The target was 8-oxo-dGTP diphosphatase from the Parcubacteria group.

Target sequence: MKIIYCADIIAHWNGLPNAFVVVERLGSVKGLAFPGGKQEDGELLSATAVRELAEETGLAFAPLGVLGTYAVDGRDPRGHYISTTFIGNASGTIRNEAGKTCTVILSKDLIIARKDEFVFDHFKMFTDYLARGGFHGSHQEGPQAAGLV

Starting minibinder: MLSLEEEEEEIRRDFAEQVRRHVRIIRKAFEEFGVDDREELDEPVEQLREDFRWFRDQALRELRERARR

The predicted pose of the binder on its target:
């Protein structure tokens, strides 16, 4: 019954076009995921994205747009989670949050090769990102914009 | 060839359409999850509008800077 709002992040590491910030989850839902987390009270979801990236990876997030809203039932095994997925750049030096996540930088091809390790609907998010033409889909809308939900 | 005013209006329309799509997705999720309280949408929708306003304003600033040469 309770809906949980979260932000997830597809970010290029230090502006490099073929470097994506991914985390290895060590907790209750183990696997690869894009960084993200639950919204806190009084917080915009863009602020959630900035805070969670910093907490999990030590990186500073510059959000540049929204990829989509992901709300399909069962996308998160823990309950009813609605994600707003931000796109942008992450900068700085990786500093993992001890005991919670391990940050890895993966190329497009490595994410695709390791697709079965991704939890939630996060590989779907990545394929939607690629389909929109990545970062610069300004006047062209990709599959996520066509209301896949 | 579009005027600056026409390009600005196109940007505003595009962001308004994006907001409507995302709000529709959230509403459909409420129906699927069995949440009947429409007032529970008000805060998430306003937060979404505020985030999109920021991105829209960034796009408008970039357009205006390019138009100044």

Nothing was measured in the laboratory; every structure and outcome was a computed prediction.

The first trial applied R21->A/F55->Y to the starting binder, the initial parent. R21 had no stable partner, whereas F55, on the second helix, lay against target P63, L64, G65, V66 and F86. Predicted affinity stood below the parent's. The variant could not be placed reliably, and either swap might have been responsible.

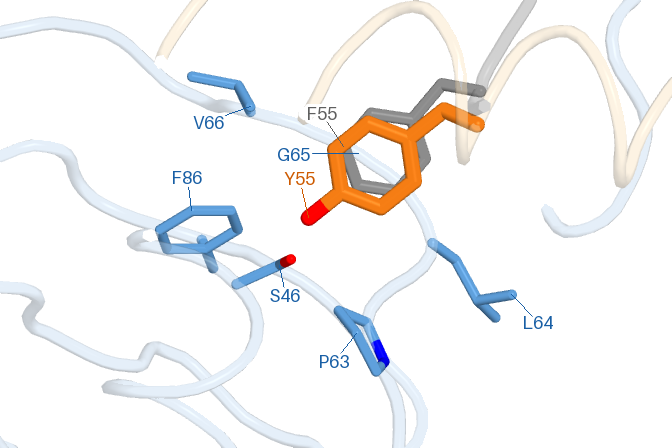
F55->Y near target S46, P63 to V66 and F86, with the old side chain gray, the new one orange and target residues blue. These views use one predicted model apiece and draw its polar contacts as dashes; the discussion ignores those that don't recur across predictions.

The second trial made F55->Y alone, at the same patch. Modelled binding went down, again without a dependable pose. One added hydroxyl was thus enough to do harm, perhaps because this largely nonpolar site offered it neither room nor a hydrogen-bond partner.

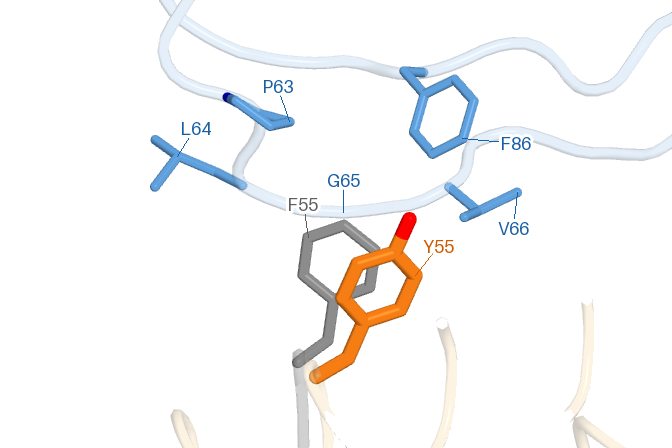
F55->Y overlaid on the parent's pose, beside target P63 to V66 and F86.

In A29->I/Q47->E/D51->Y, binder A29 had grazed target A71 and I82, Q47 had hydrogen-bonded to target Q39 and touched L44, and D51 had hydrogen-bonded to target S46. The variant was predicted to bind less strongly. Its placement was uncertain, so the contacts could not distinguish added bulk from altered charge as the cause.

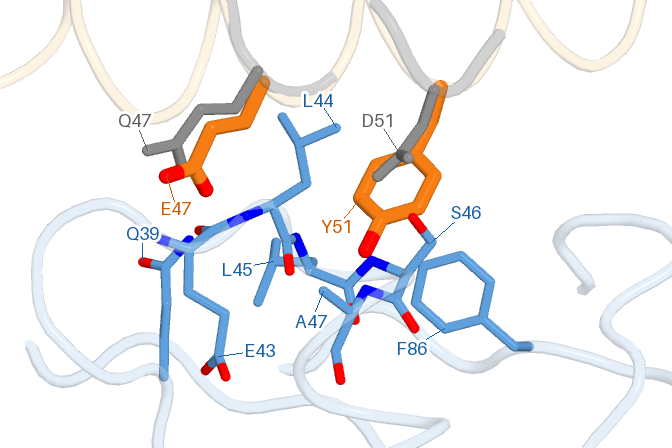
D51->Y/Q47->E overlaid on the parent's pose, near target Q39, L44, S46 and F86.

F30->M/D51->N replaced a ring resting on target I3 and the aspartate bonded to target S46. Computed affinity fell below the parent's. No trustworthy pose emerged, and the loss of either the ring or the charge could have mattered.

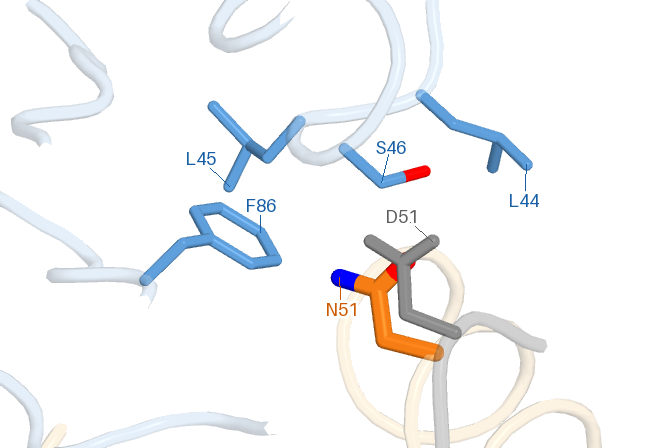
D51->N overlaid on the parent's pose, near target L44, L45, S46 and F86.

R21->K exchanged one basic residue for another at a binder position without lasting target contact. Predicted binding was essentially flat, and the starting design remained the parent. Lysine found no steady partner either, which likely explained the indifference.

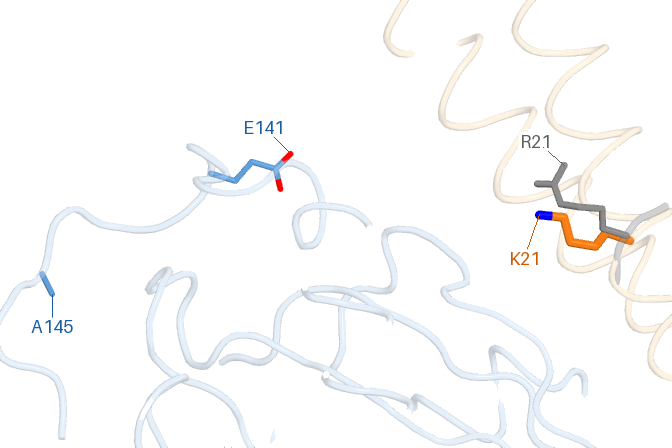
R21->K with target E141 and A145.

H22->N altered a first-helix histidine that lay against target G68 and T69 and hydrogen-bonded to the latter. The variant was predicted to bind far more strongly and became the parent. N22 kept the G68 contact and the T69 bond, and added a hydrogen bond to the backbone of T69. Its compact amide, both donor and acceptor, apparently matched this target strand better than the imidazole had.

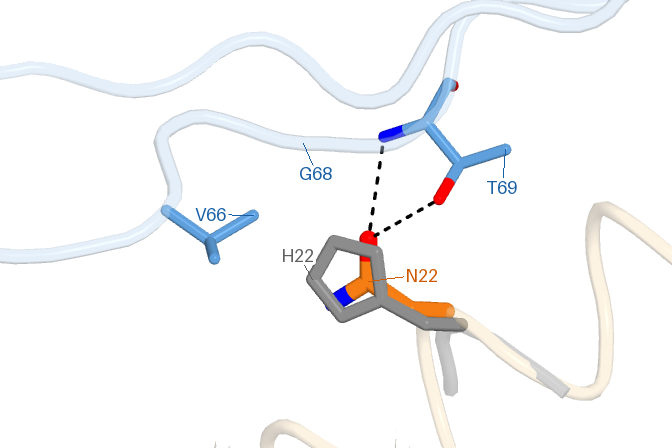
H22->N beside target V66, G68 and T69.

Next came I25->A/F33->A/V45->L. Binder I25 had touched target T69, F33 had nestled among target I3, D73, H80 and I82, and binder V45 had made no regular contact. Expected affinity stood far below the parent's. The binder could no longer be placed with confidence, plausibly because two first-helix side chains had been cut back at once, although the leucine may have contributed.

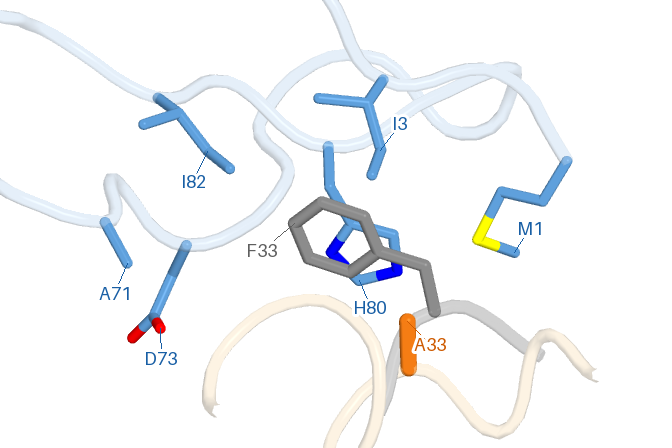
F33->A among target I3, D73, H80 and I82.

I25->V/F33->A/D51->I changed the same two first-helix residues along with D51, which bonded to target S46 and touched F86. Modelled binding dropped sharply. In a shifted pose, V25 still met target T69, A33 reached only target M1 and H80, and I51 lay against target L45 and F86 without the S46 bonds. Binder V35 also lost target I3. Weaker packing around I3 was one possible cause, but no swap was isolated.

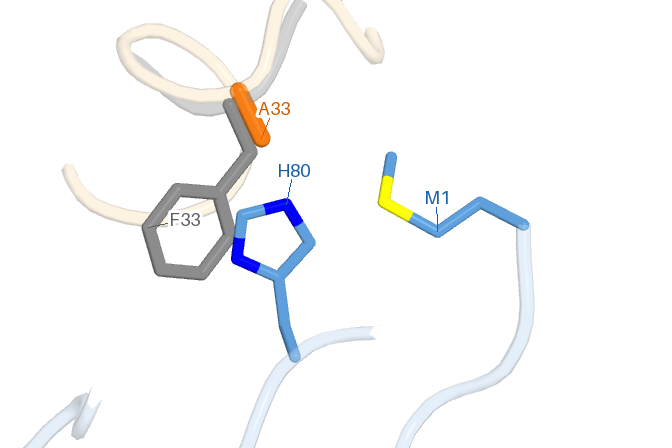
F33->A near target M1 and H80, with the parent overlaid on the new pose.

F33->A was then made alone, removing the ring from target I3, D73, H80 and I82. This variant was expected to bind less strongly than the parent. Alanine merely brushed target M1, I3 and H80, and binder V35 again lost I3. The ring therefore seemed both to fill this site and to hold the adjoining binder loop against the target.

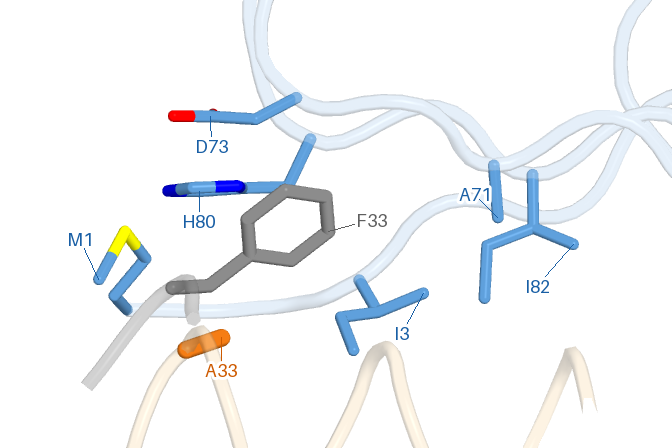
F33->A with target M1, I3, D73, H80 and I82.

In A16->E/E50->L/F52->L, binder A16 had no consistent partner, E50 lay on target L44 and F52 on target V66. Predicted affinity rose above the parent's, and all three swaps were carried forward. E16 made no steady contact, while the leucines kept their predecessors' partners. Leucine may have suited target L44 better than a charged glutamate did, but the gain could not be assigned to one swap.

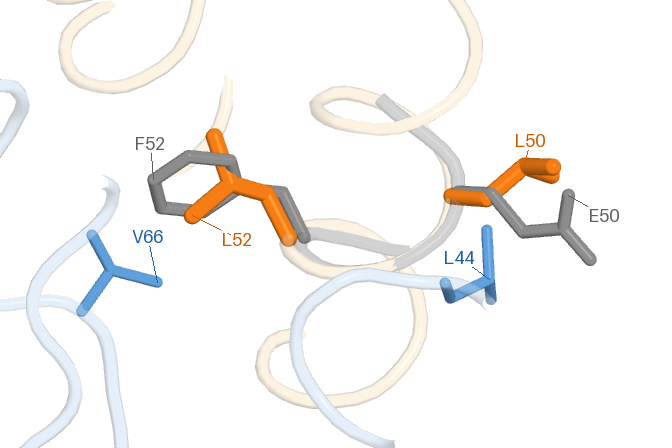
E50->L/F52->L beside target L44 and V66.

F55->N put a small amide in place of the ring covering target P63 to V66 and F86. Computed binding went steeply down, and no reliable pose remained. Together with the tyrosine result, this suggested that the patch favored a large, wholly nonpolar side chain.

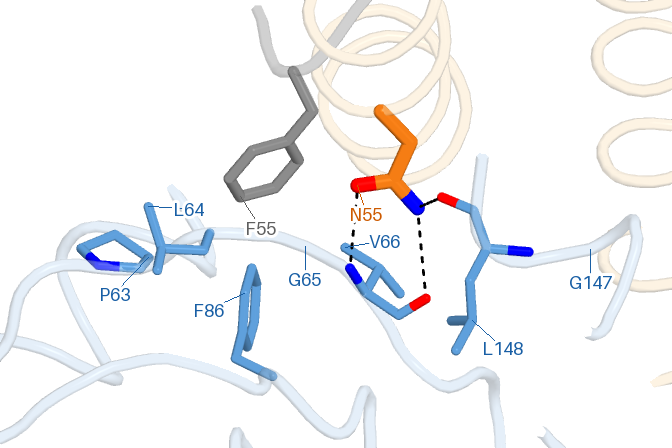
F55->N near target P63 to V66 and F86.

E17->R reversed a charge at a first-helix position with no persistent target contact. The variant was predicted to bind about as strongly as the parent, which was retained. Arginine was equally unengaged, so charge there appeared to matter little.

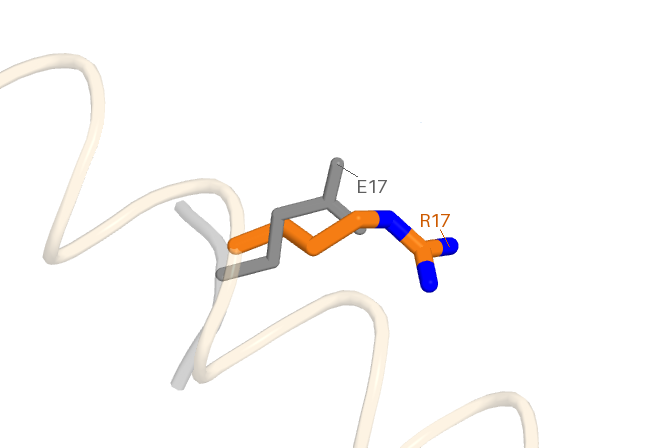
E17->R, with no target residue near enough to be drawn.

P44->A/L48->I changed two second-helix residues, of which the proline touched target Y5 and the leucine had no steady partner. Modelled affinity stood above the parent's, and both swaps were kept. A44 stayed on target Y5, I48 reached target V66, and binder E40 gained a hydrogen bond to Y5. Packing was lost between binder N22 and target T69, and between binder Q47 and D51 and target L44. Removing proline may have let the helix settle differently, though the isoleucine could equally have helped.

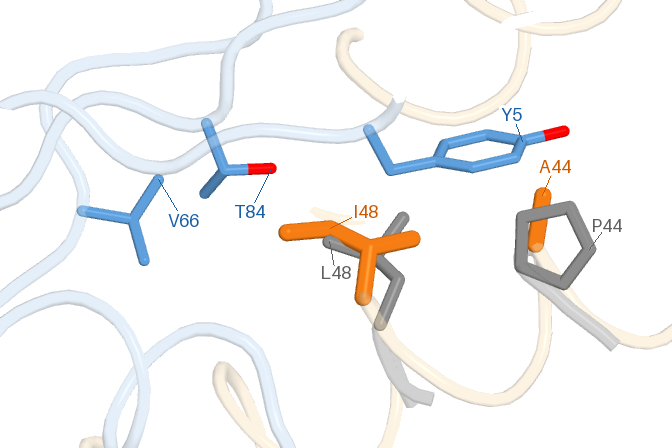
P44->A/L48->I with target Y5, V66 and T84.

V35->I/E40->L/A44->Y altered the binder's loop contact with target I3 and both its hydrogen bond and its packing with target Y5. Predicted binding was far down on the parent's. I35 and Y44 kept their respective partners, but L40 made no stable contact, and binder F30 lost target I82. The missing hydrogen bond and crowding by the new tyrosine were both plausible causes.

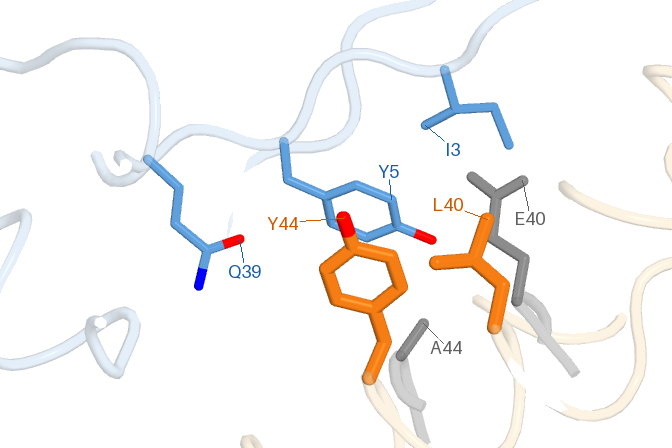
A44->Y/E40->L near target I3, Y5 and Q39.

In D14->E/F33->A/D51->I, binder D14 had no regular partner, F33 occupied its site by target H80, and D51 bonded to target L45 and S46 while touching F86. The variant was expected to bind about as strongly, and the parent stayed. E14 remained unengaged, A33 kept only target I3 and H80, and I51 lay on target F86. The pose shifted, bonding binder Q18 to the backbone of target V66 and bringing binder N22 and Q47 against target G68 and L44, respectively. These gains may have offset the ring's removal, which had been costly alone in an earlier parent.

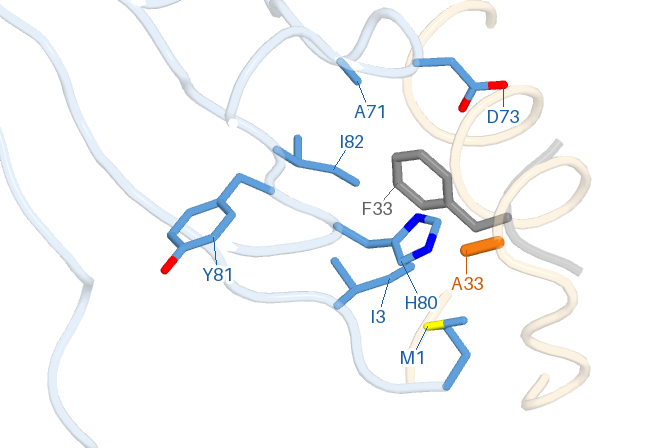
F33->A among target I3, D73, H80, Y81 and I82.

E32->D/L50->S/D51->I replaced a glutamate that skimmed target D73, the leucine on target L44 and the aspartate bonded to target L45 and S46. Computed affinity stood above the parent's, and the swaps were adopted. In a shifted pose, D32 still only skimmed D73, S50 had no lasting contact, and I51 rested against target L45 and F86. Nonpolar packing may have repaid the lost hydrogen bonds, but the differing outcomes of variants containing I51 suggested that the accompanying residues mattered.

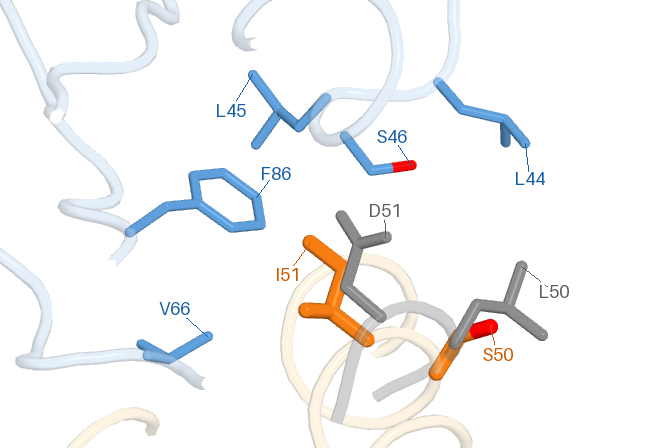
D51->I/L50->S beside target L44, L45, S46 and F86.

This variant was the best overall and was predicted to bind far more strongly than the starting design. It carried A16->E/H22->N/E32->D/P44->A/L48->I/E50->S/D51->I/F52->L.

Final sequence: MLSLEEEEEEIRRDFEEQVRRNVRIIRKAFEDFGVDDREELDEAVEQIRSILRWFRDQALRELRERARR

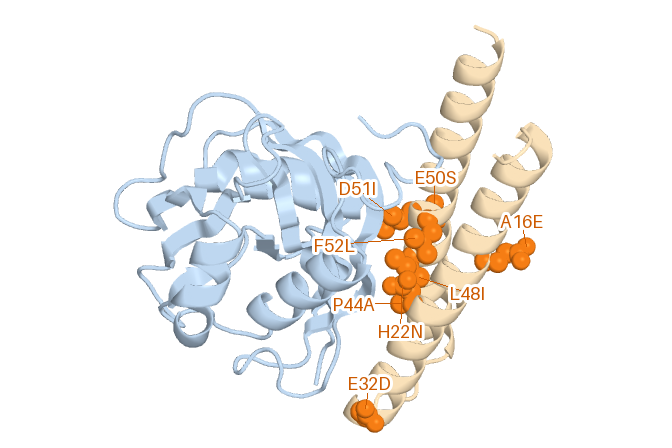
The final complex, with the target pale blue, the binder pale orange and side chains differing from the start as orange spheres.

Overall, the predictions favored a binder with two phenylalanine anchors and a well-placed amide. The clearest evidence, from single swaps, supported asparagine at 22 bonding to target T69 and its backbone, phenylalanine at 55 over target P63 to V66 and F86, and phenylalanine at 33 among target I3, D73, H80 and I82. Around these, nonpolar binder residues covered the target, with I25 on T69, F30 and V35 on I3, and L52 on V66, while binder Q47 bonded to target Q39. Combined swaps gave more tentative support to a small residue at 44 and a glutamate at 40 beside target Y5, and to isoleucine at 51 against target L45 and F86. Binder positions 17 and 21 tolerated the single swaps tried. The predictions argued against polar groups at 55, against shortening F33 without compensating contacts, and, less certainly, against adding bulk beside target Y5 while giving up the hydrogen bond to it.